The target was a putative metal-dependent hydrolase from Flavobacteriales. Its binding site combined a largely hydrophobic helical surface with an adjoining loop bearing aromatic and charged side chains.

Target sequence: MMNLEQLKYPVGKFVKPESITKEIIDSAISEIENFPSLVKFEIQNLDEKDLQLKYRPEGWTITQVVHHCADSHINSYMRFKLALTENIPTIKPYEESLWAELPDNNLSPLVSLKLLEALHERWVYILKFSGKSCIG

The binder was a 120-residue nanobody with this starting sequence: QVQLQESGGGLVQAGGSLRLSCAASGSTSGLLVWGWYRQAPGKQRELLASILGLFFTDYADSVKDRFTISRDNAKNTVYLQINSLKPEDTAVYYCNSARASESGGQEEYWGQGTQVTVSS

The predicted pose of the binder on its target:
């Protein structure tokens, strides 16, 4: 089960592990790989009225949540690649609530689902390649 | 018509745990958003946790390390596990659910509440 914070930061926010084992890494990769399918499962049978439901009072609509997941995961993916390619990279925070108000949030959430699918495919590829590298 | 019924409240010592349940009956098709709220005497009702569908949850900062919302896919039942209880958690706990209205907006349903009392 994923909460909103997990949707924003799919790999990084929980806990310093006492040790990083293969099982922990494989579980994290599996969660990232499966995330777009979970979003699809939740929204595929919703009509336009359902998509306007707010997940809490004064909160985002379901549509906005899906678009936010895409924005958040784009940012996380970029930070991941910066961390792999730079020593102490600069990380710029963004105004999530202002991004949720931009006009592209009027698009169907299926647009952001497609984005998540492609983004997570590339993300998983790097993660599995790095995990299989024999760097002695 | 949708009826929500909370259960599982009671008296508990500080540090203890309870599991609250909320069962929906009646015309429950389309209930997609569920929440748990509480209201202490003299205070405003506050949202503690919400769940969208089966997997997407959100929590108030005051409880996110101690409370867990979950939903039984096979039944129209939502749960709130409340751990490490403190006297300030004493309140009436309410279940809420919502679905899209045919006229726009949302139809919201509330339970009658269940009392949780935490003794020091």
């Amino acid at each position: 089960m994923m909460n909103l914070e997990q949707l924003k930061y799919p790999v990084g926010k929980f806990v310093k592990p006492e040790s990083i084992t293969k099982e922990i890494i494989d579980s994290a990769i599996s969660e990232i790989e499966n995330f777009p399918s979970l979003v699809k499962f939740e929204i595929q049978n919703l009509d336009e009225k359902d998509l306007q439901l707010k997940y809490r009072p004064e909160g985002w609509t379901i549509t906005q949540v899906v678009h936010h997941c895409a924005d958040s995961h784009i940012n996380s993916y970029m930070r991941f690649k910066l961390a792999l390619t730079e020593n102490i990279p600069t990380i710029k925070p963004y105004e999530e609530s202002l991004w949720a108000e931009l006009p592209d949030n009027n698009l169907s959430p299926l647009v952001s689902l497609k984005l998540l699918e492609a983004l997570h495919e590339r993300w998983v590829y790097i993660l599995k390649f790095s995990g299989k590298s024999c760097i002695g | 018509q949708v009826q929500l019924q909370e259960s599982g409240g009671g008296l508990v010592q500080a540090g203890g745990s309870l599991r609250l349940s909320c069962a929906a009956s009646g015309s429950t098709s389309g209930l997609l958003v569920w929440g748990w709220y509480r209201q202490a005497p003299g205070k405003q009702r506050e949202l503690l946790a919400s769940i969208l569908g089966l997997f997407f949850t959100d929590y108030a900062d005051s409880v996110k390390d101690r409370f867990t919302i979950s939903r039984d896919n096979a039944k129209n039942t939502v749960y709130l596990q409340i751990n490490s209880l403190k006297p300030e958690d004493t309140a009436v706990y309410y279940c809420n659910s919502a679905r899209a209205s045919e006229s726009g907006g949302q139809e919201e349903y509330w339970g009658q509440g269940t009392q949780v009392t935490v003794s020091s």

All structures and effects on binding were computed, and none was tested experimentally. Numbering runs sequentially along each chain, without an antibody scheme.

Initially, the binder's CDR2 lay against the target's N-terminus and the helix carrying E42, and also reached target Y55 and R56. CDR1 and CDR3 met the surface around target L53. Each trial introduced mutations into the template, the best binder design up to that point.

## Trial 1: G53A/F55L/A100T

Checked in silico, G53A/F55L/A100T looked like a downgrade. Binder A53 rested against target E42, and T100 added a hydrogen bond to target D50. However, L55 lacked the phenylalanine's backbone hydrogen bonds to target M2 and E42, and binder L32 left target I62. These losses may have outweighed the gains, although no mutation could be blamed individually.

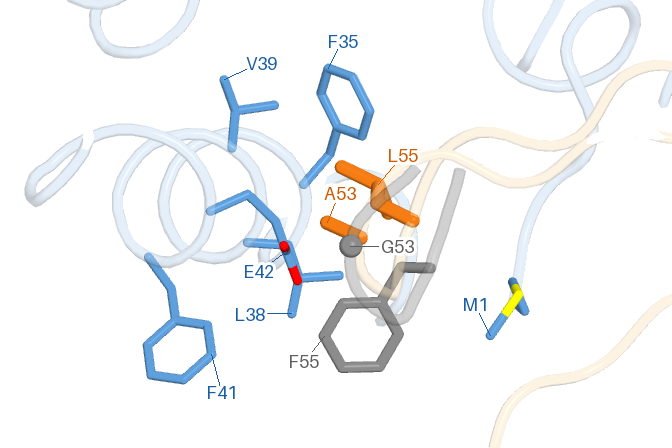
F55L and G53A near target L38, V39, F41 and E42, with old side chains gray, new ones orange and target residues blue. These views use one predicted model apiece and draw its polar contacts as dashes; some don't hold up in repeat predictions, and the text doesn't count them.

## Trial 2: D58T

As far as predicted binding went, D58T was detrimental. The binder's aspartate had formed a salt bridge with target R56 and touched target L4 and Y55, whereas threonine kept only Y55. A short, neutral side chain presumably offered little to replace the attraction to arginine.

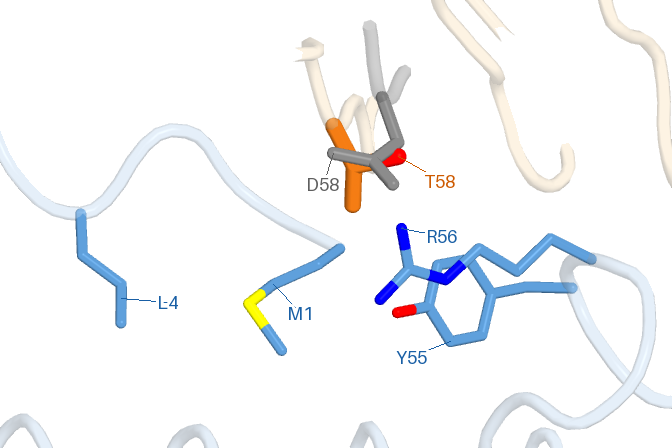
D58T beside target L4, Y55 and R56.

## Trial 3: F56K/T57P/S101R

In terms of modelled binding, F56K/T57P/S101R was a large step backward, and the complex could not be placed reliably. Binder F56 had covered target V39 and E42, while T57 had made backbone hydrogen bonds with target M2 and L4. Lysine replaced a hydrophobic ring with a charge, and proline removed a backbone donor. Either could have been disruptive, as could R101 at the interface edge.

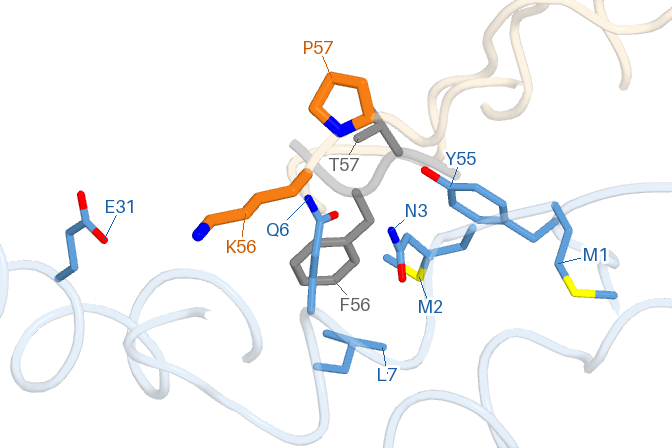
F56K and T57P with target M1, M2, N3 and Y55.

## Trial 4: G53L

With G53L, the binder was predicted to bind far more readily, and this variant became the template. Glycine had only grazed target E42, but leucine packed against target E42, L46 and I62. The pose shifted, bringing binder L32 to target D50, binder L52 to target V65 and binder F55 to target F35. In exchange, L32 left target I62, and binder L54 lost its backbone hydrogen bond to target E42. The added hydrophobic bulk probably helped CDR2 settle against the helices.

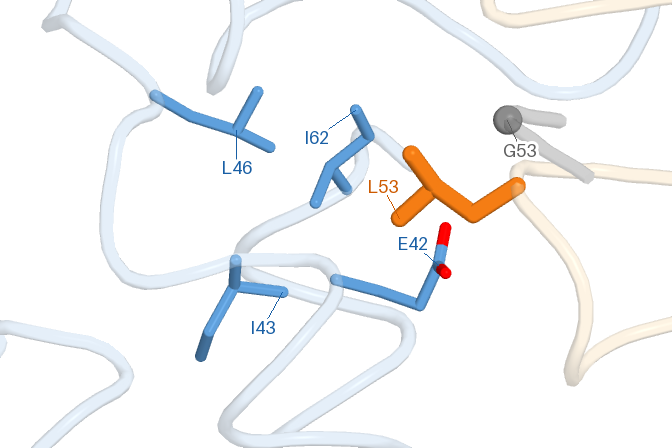
G53L among target E42, I43, L46 and I62.

## Trial 5: L32Y/L52G

L32Y/L52G was expected to make the binder far inferior to the template, and no dependable binding mode emerged. Binder L32 had contacted target L46, D50 and L53, while binder L52 had bridged target Y55, I62 and V65. Glycine removed that bridge and tyrosine may have crowded the loop, but their effects were not separated.

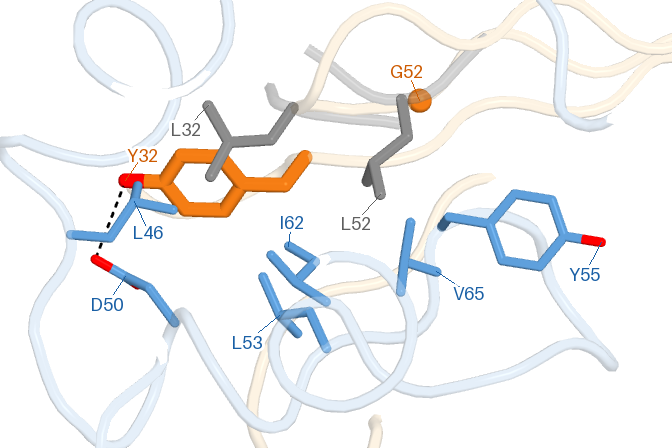
L32Y and L52G with target L46, D50, L53, Y55, I62 and V65.

## Trial 6: S50R/D58W

For the S50R/D58W variant, computed binding was on par with that of the template, which was retained. Binder W58 gave up the salt bridge but lay against target Y55 and R56. Binder R50 reached further than serine, touching R56 and hydrogen-bonding to the Y55 backbone. The new contacts plausibly compensated for the missing charge pair.

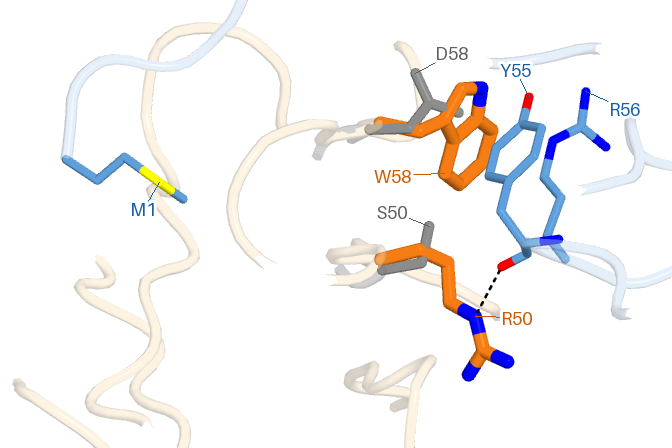
D58W and S50R beside target Y55 and R56.

## Trial 7: L54V/T57L/A100P

In silico, L54V/T57L/A100P appeared to make little difference, and it was not carried forward. Binder V54 picked up target L38 as binder F55 lost it. Proline extended the alanine's contact with target K49 to target D50 and L53. Binder position 57 had no persistent partner in the shifted pose, with either side chain. The extra packing brought no evident net benefit.

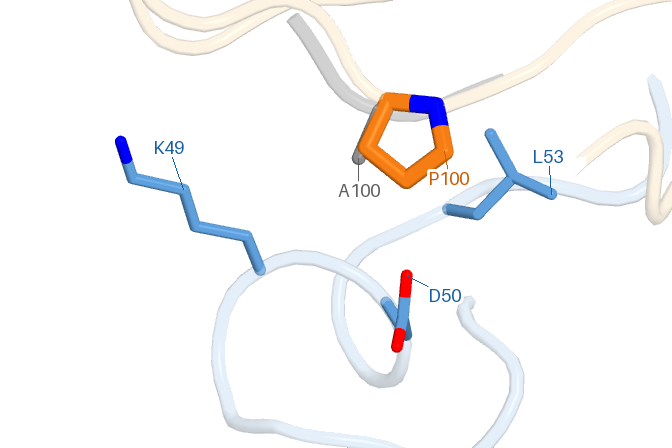
A100P next to target K49, D50 and L53.

## Trial 8: L32V/F55E/D58N

For predicted binding, L32V/F55E/D58N was strongly detrimental, leaving the binder without a convincing placement. Binder F55 had occupied a patch formed by target F35, L38, V39, E42, I43 and C69. Glutamate was probably ill suited to this mostly nonpolar surface and its existing negative charge. The accompanying mutations shortened a CDR1 contact residue and removed the charge paired with target R56, so the cause may have been shared.

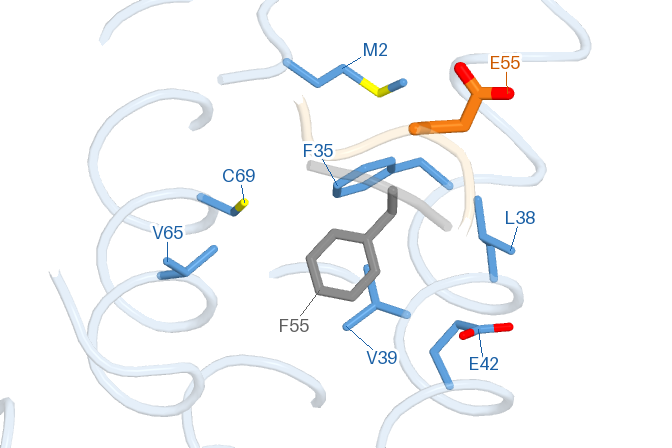
F55E, with the variant superimposed on the earlier design's pose, near target F35, L38, V39, E42 and C69.

## Trial 9: L53F/F55W/D58L

L53F/F55W/D58L was neither a gain nor a loss in modelled binding, so the template stood. Binder F53 kept the leucine's partners, and W55 held target F35, L38, V39 and C69 but not E42 or I43. Binder L58 replaced the salt bridge with packing against target R56. Elsewhere, binder F56 gained target H68, while binder L32 and L54 left target D50 and E42, respectively. Large hydrophobic replacements thus seemed tolerable in this combination.

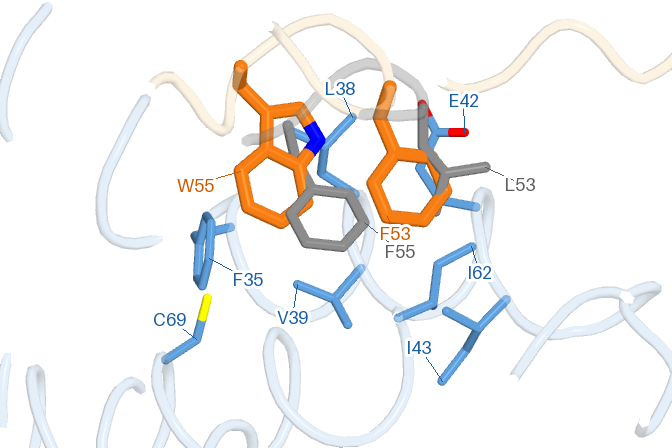
F55W and L53F among target F35, L38, V39, E42, I62 and C69.

## Trial 10: W34H/S50T

Carrying W34H/S50T, the binder was predicted to bind more readily, and both mutations entered the template. Their own contacts did not explain the gain: position 34 had no stable target partner, and threonine, like serine, only brushed target Y55 and R56. Elsewhere, binder F55 gained target V65 and V66, and binder L32 regained target I62, while binder L53 left target L46 and I62. This suggested an indirect adjustment of the binding loops.

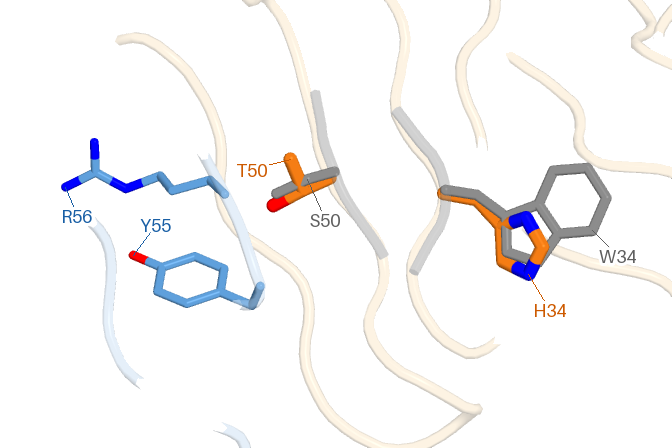
S50T and W34H with target Y55 and R56.

## Trial 11: T50D/A100Q/S101L

By prediction, T50D/A100Q/S101L made the binder markedly inferior to the template. Binder D50 met target Y55, Q100 added target Q52 and L53, and L101 remained peripheral. However, binder E102 came near the like-charged target D47, binder F55 lost target I43 and V66, and binder D58 lost a hydrogen bond to target Y55. Repulsion and poorer helical packing may have outweighed the wider CDR3 contact.

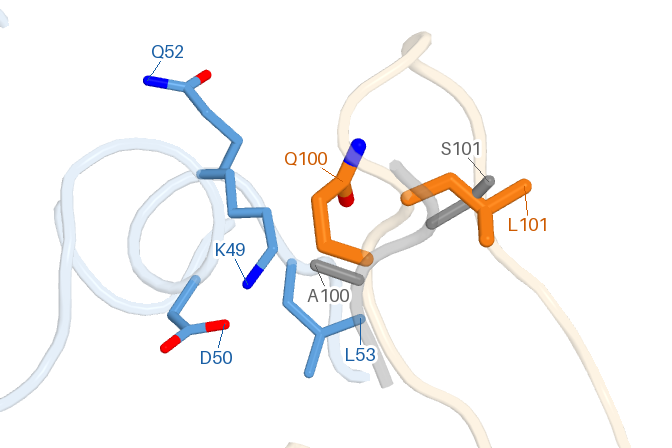
A100Q and S101L near target K49, D50, Q52 and L53.

## Trial 12: L53I/L54M/D58I

The computed binding of the L53I/L54M/D58I variant was much weaker than that of the template. Binder I53 and M54 both kept target E42, and I53 added target I62. Binder I58 still touched target Y55 but lost the hydrogen bond to it and, unlike the earlier tryptophan and leucine, did not engage target R56. Binder F55 also withdrew from target I43, V65 and V66. Both sets of losses probably contributed.

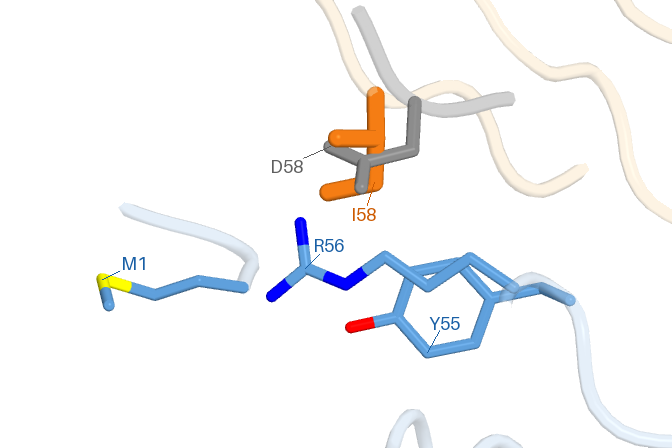
D58I beside target Y55 and R56.

## Trial 13: A100Y

Evaluated in silico, A100Y looked like a severe downgrade. Alanine had simply rested on target K49, whereas tyrosine made packing contacts and hydrogen bonds with target K49 and Q52. Across the interface, however, binder F55 lost target I43, V65 and V66. Accommodating the large ring in CDR3 apparently came at the expense of more valuable hydrophobic burial in CDR2.

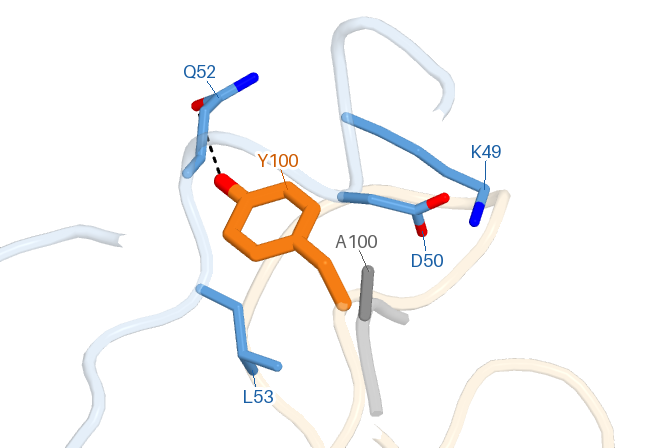
A100Y next to target K49, D50, Q52 and L53.

## Trial 14: L32I/F55W/F56W

As far as modelled binding was concerned, L32I/F55W/F56W was detrimental. Binder W56 kept target Y55 and V65 and added H68 and C69. Against this, binder I32 lost target L46 and I62, binder W55 lost target L38, I43 and V66, and binder D58 no longer hydrogen-bonded to target Y55. Shape seemed to matter alongside hydrophobicity, although F55W, tolerated in trial 9, could not be singled out.

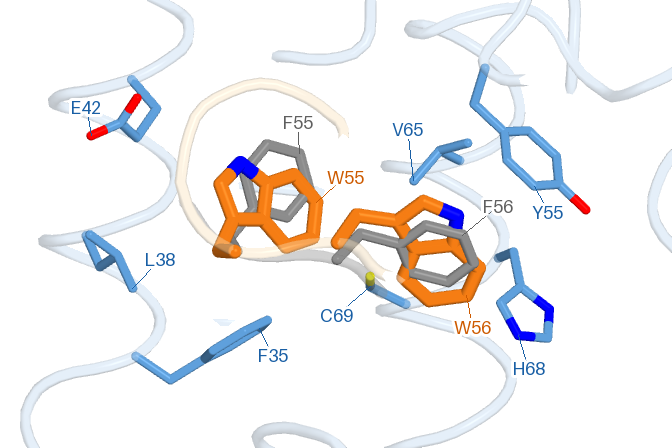
F55W and F56W among target F35, L38, Y55, V65, H68 and C69.

## Trial 15: V33T/R99E/E108D

In terms of predicted binding, V33T/R99E/E108D was an improvement, and it became the template. Threonine, similar in shape to valine, preserved the packing against target L53 and Y55 and added a hydrogen bond to the Y55 backbone. Binder T50 also settled against that tyrosine. Binder position 99 still only skimmed target L53, and position 108 had no lasting contact. The new bond was a plausible explanation, but V33T was not tested alone.

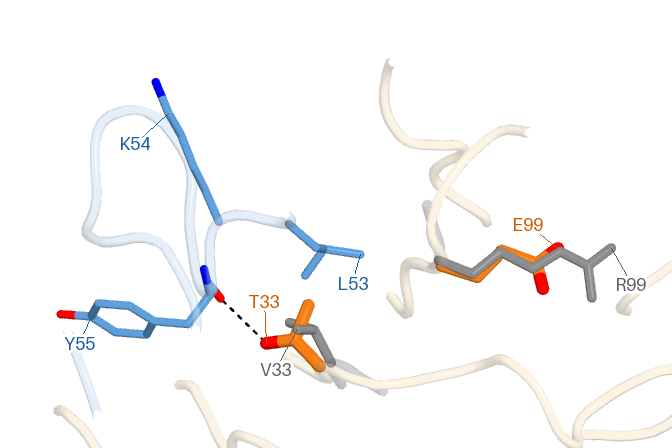
V33T and R99E near target L53, K54 and Y55.

## Trial 16: T33V/L52F/T57R

With T33V/L52F/T57R, the binder was expected to bind far less readily. Restoring valine removed the hydrogen bond to target Y55 and the contact with target L53. Binder F52 kept the leucine's partners, and R57 found no stable one. The pose shifted, bringing binder L54 and F56 to target L38 and W60, respectively, and separating binder L32 from target I62. The lost bond and the larger ring may both have been costly.

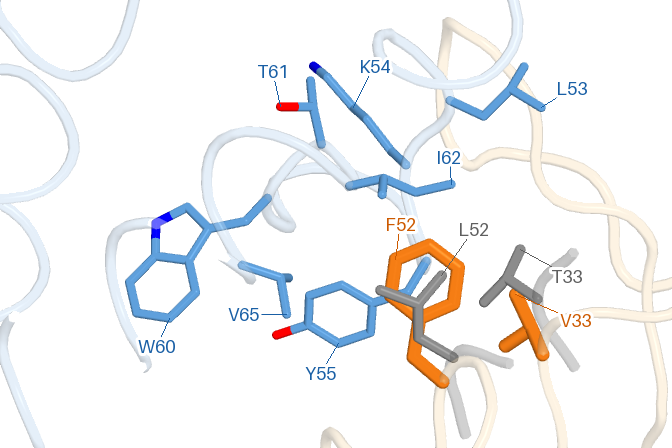
L52F and T33V with target L53, Y55, W60, I62 and V65.

## Trial 17: L53P

L53P was predicted to make the binder far inferior to the template. Proline still touched target E42, but binder T33 lost its hydrogen bond to target Y55, binder T50 loosened from the same residue, and binder F55 left target I43. Proline's constrained backbone probably distorted CDR2, with effects reaching beyond the mutated position.

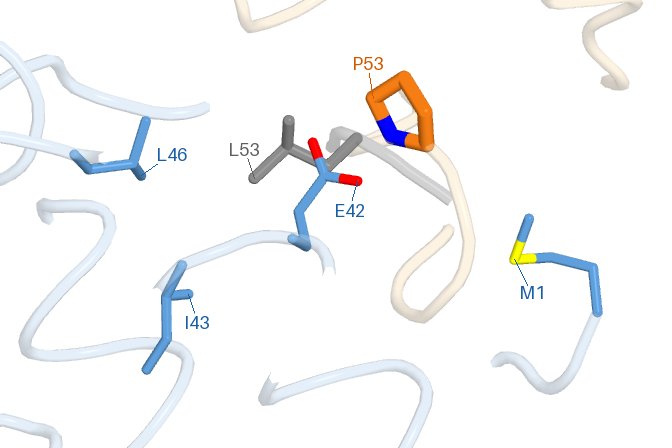
L53P beside target E42, I43 and L46.

## The resulting design

The best design overall came from trial 15 and carried V33T/W34H/S50T/G53L/R99E/E108D. It was predicted to bind far better than the starting nanobody, with a confidently modelled interface.

Final sequence: QVQLQESGGGLVQAGGSLRLSCAASGSTSGLLTHGWYRQAPGKQRELLATILLLFFTDYADSVKDRFTISRDNAKNTVYLQINSLKPEDTAVYYCNSAEASESGGQEDYWGQGTQVTVSS

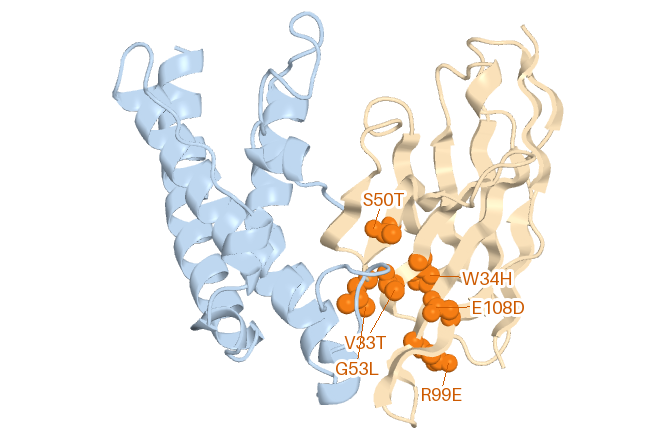
The whole final complex, with the target pale blue, the binder pale orange and side chains that differ from the start as orange spheres.

The predictions favored a hydrophobic CDR2 seated against the target's helices. At its center was an aromatic residue, binder F55, contacting target F35, L38, V39, E42, I43, V65, V66 and C69. Binder L52 and F56 linked target Y55 to V65, and binder L32 covered target L46, L53 and I62. At binder position 53, leucine was much preferred to glycine or proline, with phenylalanine tolerated in one combination.

Along the target loop, the favored design paired binder T33 with the backbone of target Y55, and binder D58 with target R56. Variants replacing that aspartate held level only when the new side chain still reached the arginine. H34 with T50, and E99 and D108 with T33, were supported only as groups.

The predictions argued for a compact residue at binder position 100, and against tyrosine there or proline at 53. Less directly, they disfavored charges at binder positions 55 and 56 and replacement of the leucines at 32 and 52. Added contacts at the interface edge generally did not pay when binder F55 lost part of its hold on the helices.